Biochemist: The surface our minibinder covers is a largely helical patch of a DNA packaging protein from Alphaproteobacteria.

The target sequence is MKYTPEMVDAMVWGEEPPVEGSPVVSAAELGEWLGIAPNRIHALGRDGILPRVEGTRYPLRAAVLAYCDHARALARGKQVDAELAAEKLRLAKANAEKVETANAKLRGELIPAAEVEREWAAVLRGVRAAMLAVPSRVAQTSGHLTPHDIAAIDREVRDALEEAAHD

The binder starts as MSKSNKKKIKKMAKKHGLSDIQTKVVEIALFLFSKKFKIFRKLNDETAEEIVKIFKKHLPILL

Predicted structure:
Amino acid sequence: MKYTPEMVDAMVWGEEPPVEGSPVVSAAELGEWLGIAPNRIHALGRDGILPRVEGTRYPLRAAVLAYCDHARALARGKQVDAELAAEKLRLAKANAEKVETANAKLRGELIPAAEVEREWAAVLRGVRAAMLAVPSRVAQTSGHLTPHDIAAIDREVRDALEEAAHD
Amino acid sequence: MSKSNKKKIKKMAKKHGLSDIQTKVVEIALFLFSKKFKIFRKLNDETAEEIVKIFKKHLPILL
Repeated sequence: MKYTPEMVDAMVWGEEPPVEGSPVVSAAELGEWLGIAPNRIHALGRDGILPRVEGTRYPLRAAVLAYCDHARALARGKQVDAELAAEKLRLAKANAEKVETANAKLRGELIPAAEVEREWAAVLRGVRAAMLAVPSRVAQTSGHLTPHDIAAIDREVRDALEEAAHD
Repeated sequence: MSKSNKKKIKKMAKKHGLSDIQTKVVEIALFLFSKKFKIFRKLNDETAEEIVKIFKKHLPILL
């Protein structure tokens, strides 16, 4: 092969190199320039992506330009796929936020929820008060119970409230 | 209260570590509040879980 990487760089960057007399190279030589296996060069040639002369040889400058055009087209397709995936992710996030907002609105439509929590707390305070009054009410209506019996009832009531309050 | 709601509440109560007595307290509260608040009449699993968390949060008032 007669071309250096520097000469290929000049051709890629749009400098005006000599056009005529471009060498014709083997698939192995072209593969060394492009960093791909010779069987891949032959496959690209069969697919019409790389220009061929004499069946199995390649005009170096034209083949490099065609490969670069092919690589740019592939990268452009990959970028479009990445942009679509990013848009799908963005839409999925927006939908998840919409569902979370709807659930928060449902909880905020329970502003009856603040009212429900206040009423629940009031119910619990009422239950506590009613239960704690049981020992003295029993003492008033059952005159045969001893102070020890009443204290045992009081302890059991308090234990029950504690069990309902704790995990 | 419907059998479906009761089943969902029992499921979520077990998930969140409520005792049997705490679970019964929540079920009774759900029954009483379903007469007043529409949200308690039809529950999905997510709503049932939030209800159990809210009612459990306030149980220490009994102390």

What holds them together?

Structural biologist: The binder's second and third helices cover target W120, L124 and their neighbors, along with the stretch around A164. All structures and outcomes here are computed, with no experimental confirmation.

Biochemist: Taking that binder as the baseline, what does I39S do? I39 sits in a loop without consistent target contact.

Structural biologist: Predicted binding is reduced. The design has no reliable placement on the target, and the old contacts don't explain why.

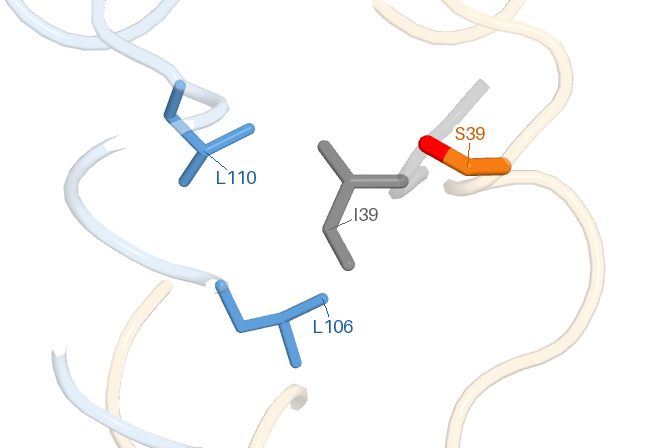
I39S, overlaid on the earlier pose near target L106 and L110, with the old side chain gray, the new one orange and target residues blue. Each close-up shows one of several predicted models, with close polar atoms joined by dashes; the description keeps to bonds found in a majority of the models.

Biochemist: What about Q22K? In helix 2, Q22 rests against target A164 and hydrogen-bonds to the backbone of A164 and H166.

Structural biologist: It scores below the baseline, and its position becomes uncertain. Glutamine's amide both donates and accepts hydrogen bonds, which lysine probably cannot imitate here.

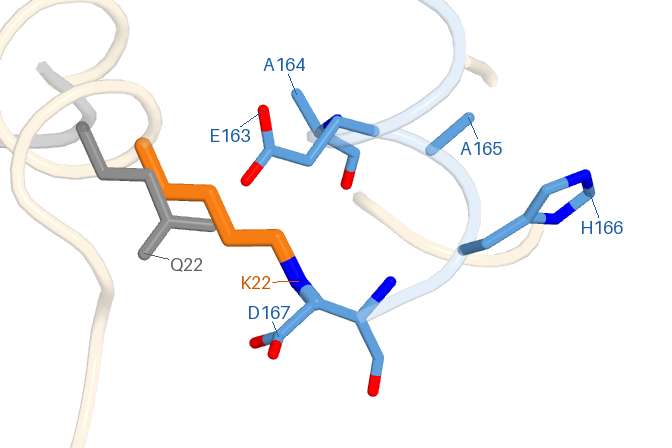
Q22K beside target residues E163 through D167.

Biochemist: And S19N, at a loop serine with no regular partner on the target?

Structural biologist: Predicted binding is essentially unchanged, so S19 stays. Asparagine reaches the backbone of target E163, but an exposed hydrogen bond may offer little over one to water.

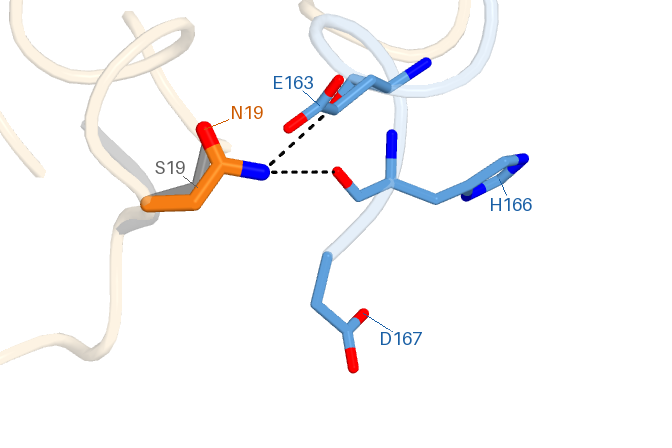
S19N near target E163, H166 and D167, with the old binder overlaid on the new pose.

Biochemist: Next is F33L+F37H. F33, in helix 2, contacts target V116, E119 and W120, while loop residue F37 contacts E115 and V116.

Structural biologist: Computed binding goes down. No clear arrangement emerges, perhaps because a smaller side chain and a more polar one cover this patch poorly. I can't separate their effects.

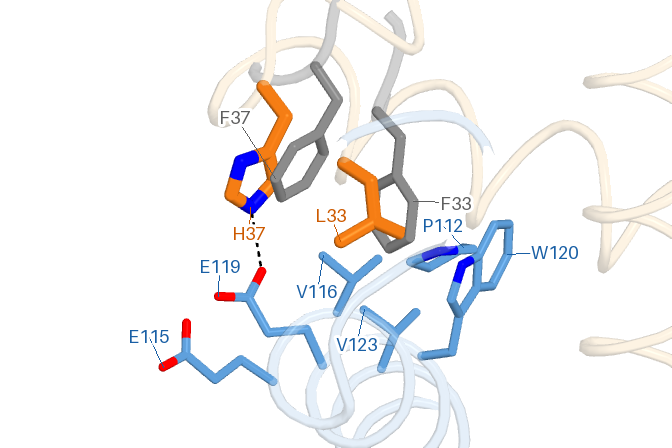
F33L+F37H with target P112, E115, V116, E119, W120 and V123.

Biochemist: P60, in helix 3, only grazes target A165. How does P60D fare?

Structural biologist: It underperforms in silico, without a dependable binding geometry. Such a faint contact explains little, though proline may be shaping the binder's backbone.

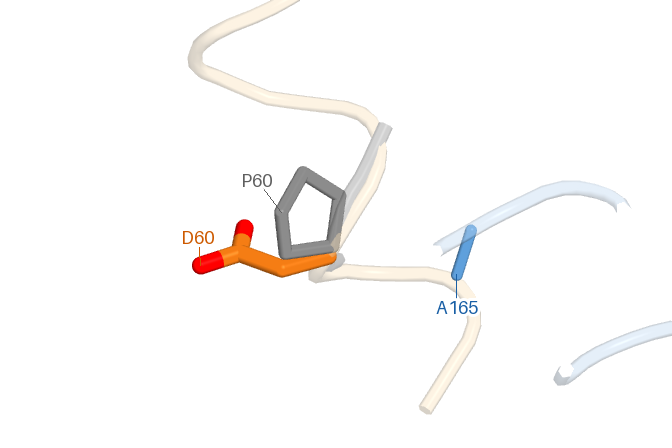
P60D next to target A165.

Biochemist: Nearby, L62 nestles against target L124, V127, L161 and A164. What happens with L62M?

Structural biologist: That substitution is expected to hurt. The binder's placement is unresolved; methionine is also hydrophobic, but may be too flexible to anchor this spot.

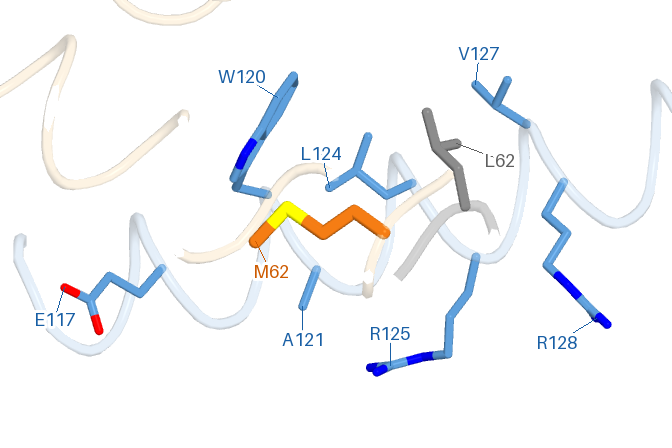
L62M overlaid on the earlier pose, near target residues including L124, V127 and R128.

Biochemist: And P60L, replacing the proline that brushes target A165 with a hydrophobic residue?

Structural biologist: It scores below the baseline, again with uncertain placement. Since charged and hydrophobic replacements both cost something, I suspect proline's backbone constraint matters.

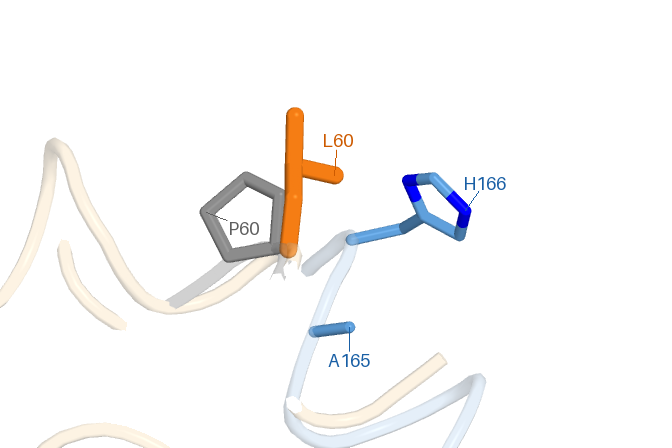
P60L near target A165 and H166.

Biochemist: Consider I51L+L62F, both in helix 3. I51 has no lasting target contact, and L62 lies against L124, V127, L161 and A164.

Structural biologist: Predicted binding is improved, and this becomes the baseline. L51 meets target W120 and hydrogen-bonds to it through the binder's backbone. F62 contacts L124, L161, A164 and A165, where a rigid ring may fit better than methionine. Helix 2 contacts change too, with V26 replacing V25 against W120. Neither substitution can take the credit alone.

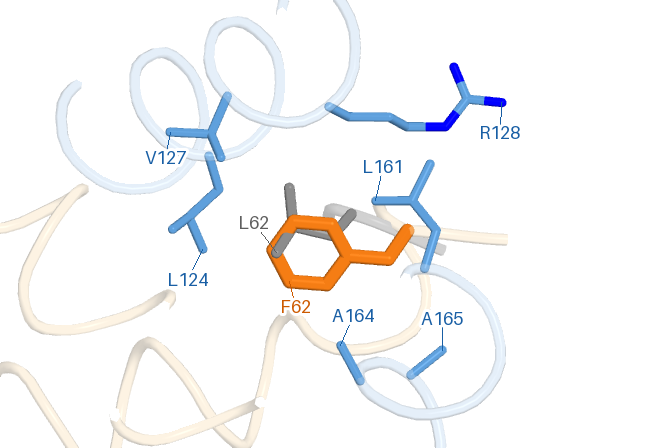
L62F among target L124, V127, R128, L161, A164 and A165.

Biochemist: In that baseline, helix 3 residue L59 touches target A165 and D167. What does L59Q do?

Structural biologist: Computed binding goes up, so Q59 is carried forward. It keeps the A165 contact and hydrogen-bonds to D167 and the backbone of A164. An amide seems suited to this polar edge, where leucine's side chain offers no hydrogen bonds. Binder L30 also comes against W120.

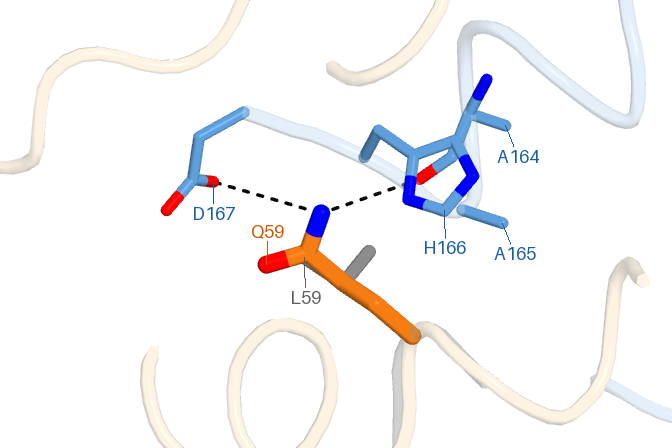
L59Q beside target A164, A165, H166 and D167.

Biochemist: How about I21L+F37I? I21, in helix 2, touches target A160 and E163, and F37 now touches I111 and E119.

Structural biologist: The design scores about level with the baseline and isn't adopted. L21 keeps the same partners, while I37 retains E119 but loses I111. These hydrophobic swaps appear tolerable, at least together.

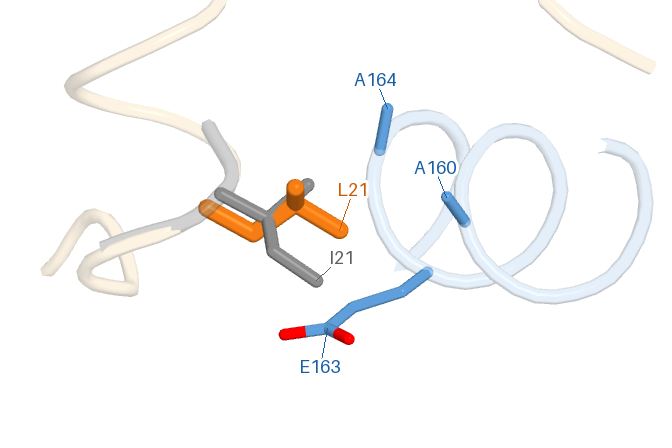
I21L with target A160, E163 and A164.

Biochemist: And I54L, where the helix 3 isoleucine leans on target E117 and W120?

Structural biologist: It outperforms the baseline in silico and replaces it. Leucine has the same partners, while binder H58 gains contact with E117 and Q22 loses its hydrogen bond to A164. The contacts don't settle the reason, but leucine generally suits helices better than isoleucine, which branches closer to the backbone.

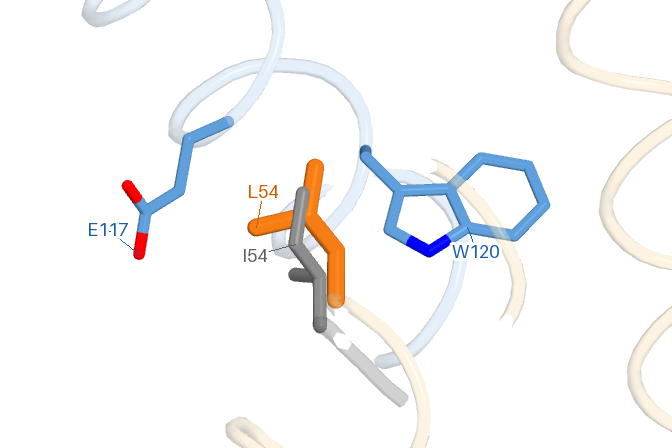
I54L against target E117 and W120.

Biochemist: What of N44T? That loop asparagine doesn't consistently reach the target.

Structural biologist: Computed binding holds steady, and N44 remains. Threonine makes no lasting contact either, so the position probably contributes little to the interface.

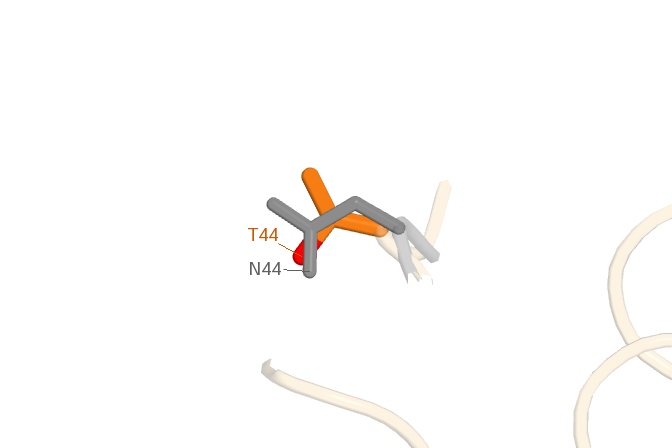
N44T, with no target residue close enough to draw.

Biochemist: Then there is L54T+K56Y in helix 3. L54 contacts target E117 and W120, and K56 just skims D167.

Structural biologist: It scores far below the baseline. Both new residues keep those same partners, so the contacts don't account for the drop. Threonine offers less hydrophobic surface and favors helices less, and tyrosine removes a positive charge near D167. Either or both could be responsible.

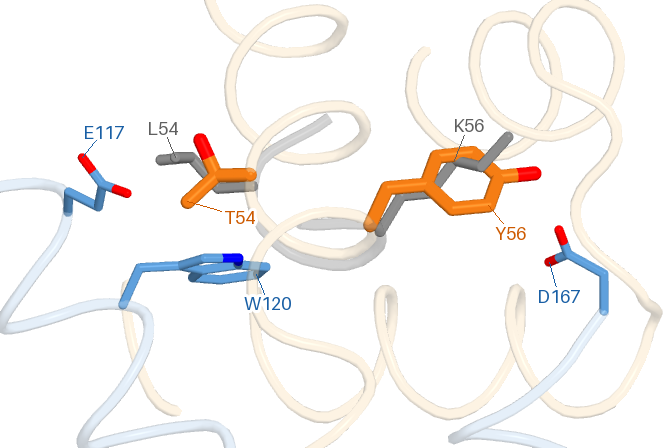
L54T+K56Y with target E117, W120 and D167.

Biochemist: In helix 2, K36 forms a salt bridge with target E119. What follows from K36I?

Structural biologist: Predicted binding is sharply reduced, and the binder has no well-defined position. Isoleucine cannot pair with glutamate, so losing the salt bridge is the likely cause.

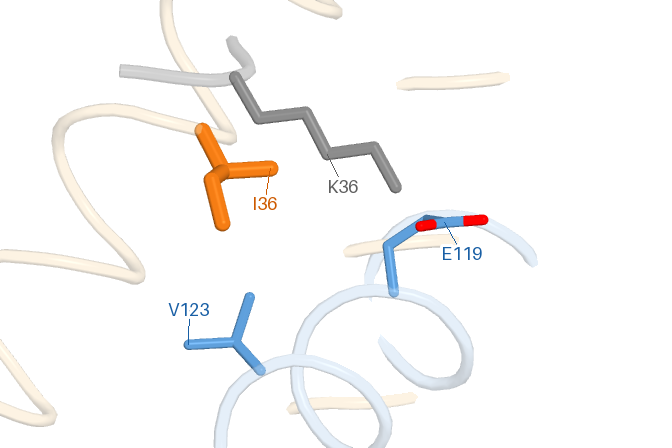
K36I overlaid on the earlier pose beside target E119 and V123.

Biochemist: L30, on the same helix, rests on target W120. How does L30A compare?

Structural biologist: Predicted binding is about the same, and the baseline keeps L30. Alanine still touches W120, suggesting that bulk is optional here. Elsewhere, binder K36 picks up V123 and Q59 loses its hydrogen bond to D167.

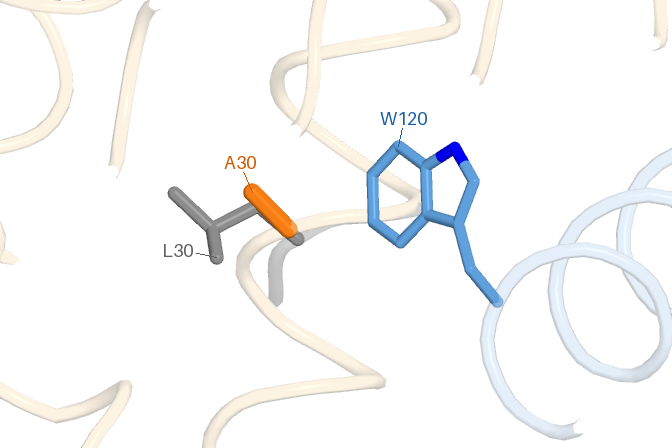
L30A beside target W120.

Biochemist: And Q59Y? The glutamine touches target A165 and hydrogen-bonds to D167 and the A164 backbone.

Structural biologist: Computed binding goes down, so Q59 stays. Tyrosine contacts A165, H166 and D167 and keeps the D167 hydrogen bond, but not the one to A164. Binder Q22 regains its bond to A164, while both it and S19 lose theirs to E163. The bulky ring may disturb this polar network.

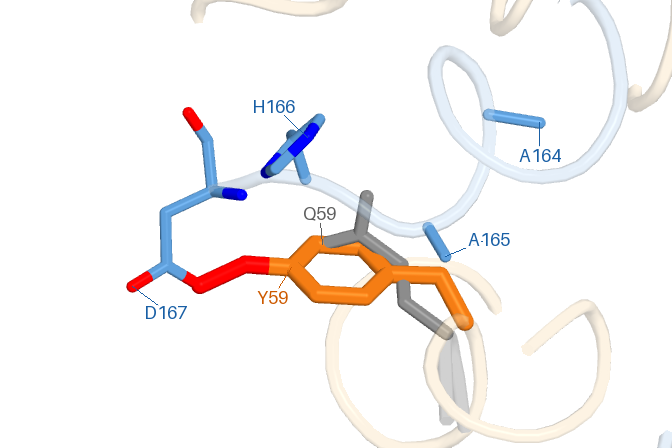
Q59Y near target A164, A165, H166 and D167.

Biochemist: Which design comes out best overall?

Structural biologist: The one carrying I51L+I54L+L59Q+L62F. It scores far above the starting binder, with a confidently predicted interface.

Its sequence is MSKSNKKKIKKMAKKHGLSDIQTKVVEIALFLFSKKFKIFRKLNDETAEELVKLFKKHQPIFL

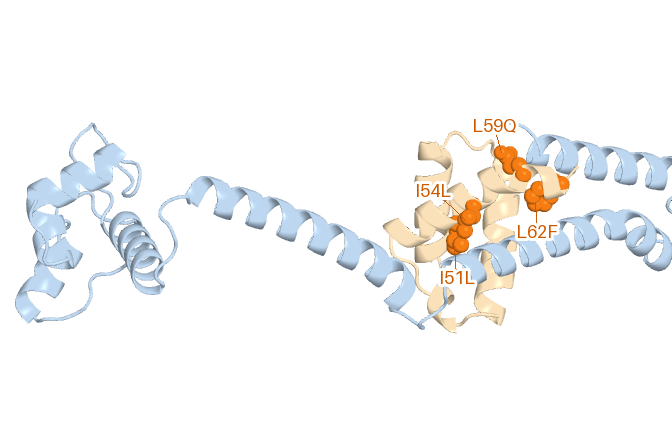
The final complex, with the target pale blue, the binder pale orange and side chains that differ from the start as orange spheres.

Biochemist: So what does this target want from a binder?

Structural biologist: The predictions favor a hydrophobic center with well-matched polar edges. Target W120 is surrounded by binder V26, A29, L30, F33, L51 and L54, with leucine preferred over isoleucine at 54 and alanine tolerated at 30. F62 covers target L124, L161 and A164, though its predicted benefit is seen only together with L51.

Around that center, they favor a positive side chain at 36 facing target E119, and glutamines at 22 and 59 for hydrogen bonds along E163 through D167. P60 and I39 are worth keeping, the latter touching target G108 and E109 in the final model.

The substitutions to avoid, because they are expected to hurt, are above all K36I and the pair L54T+K56Y. The predictions also disfavor lysine at 22, serine at 39, tyrosine at 59, aspartate or leucine at 60, methionine at 62, and the pair F33L+F37H.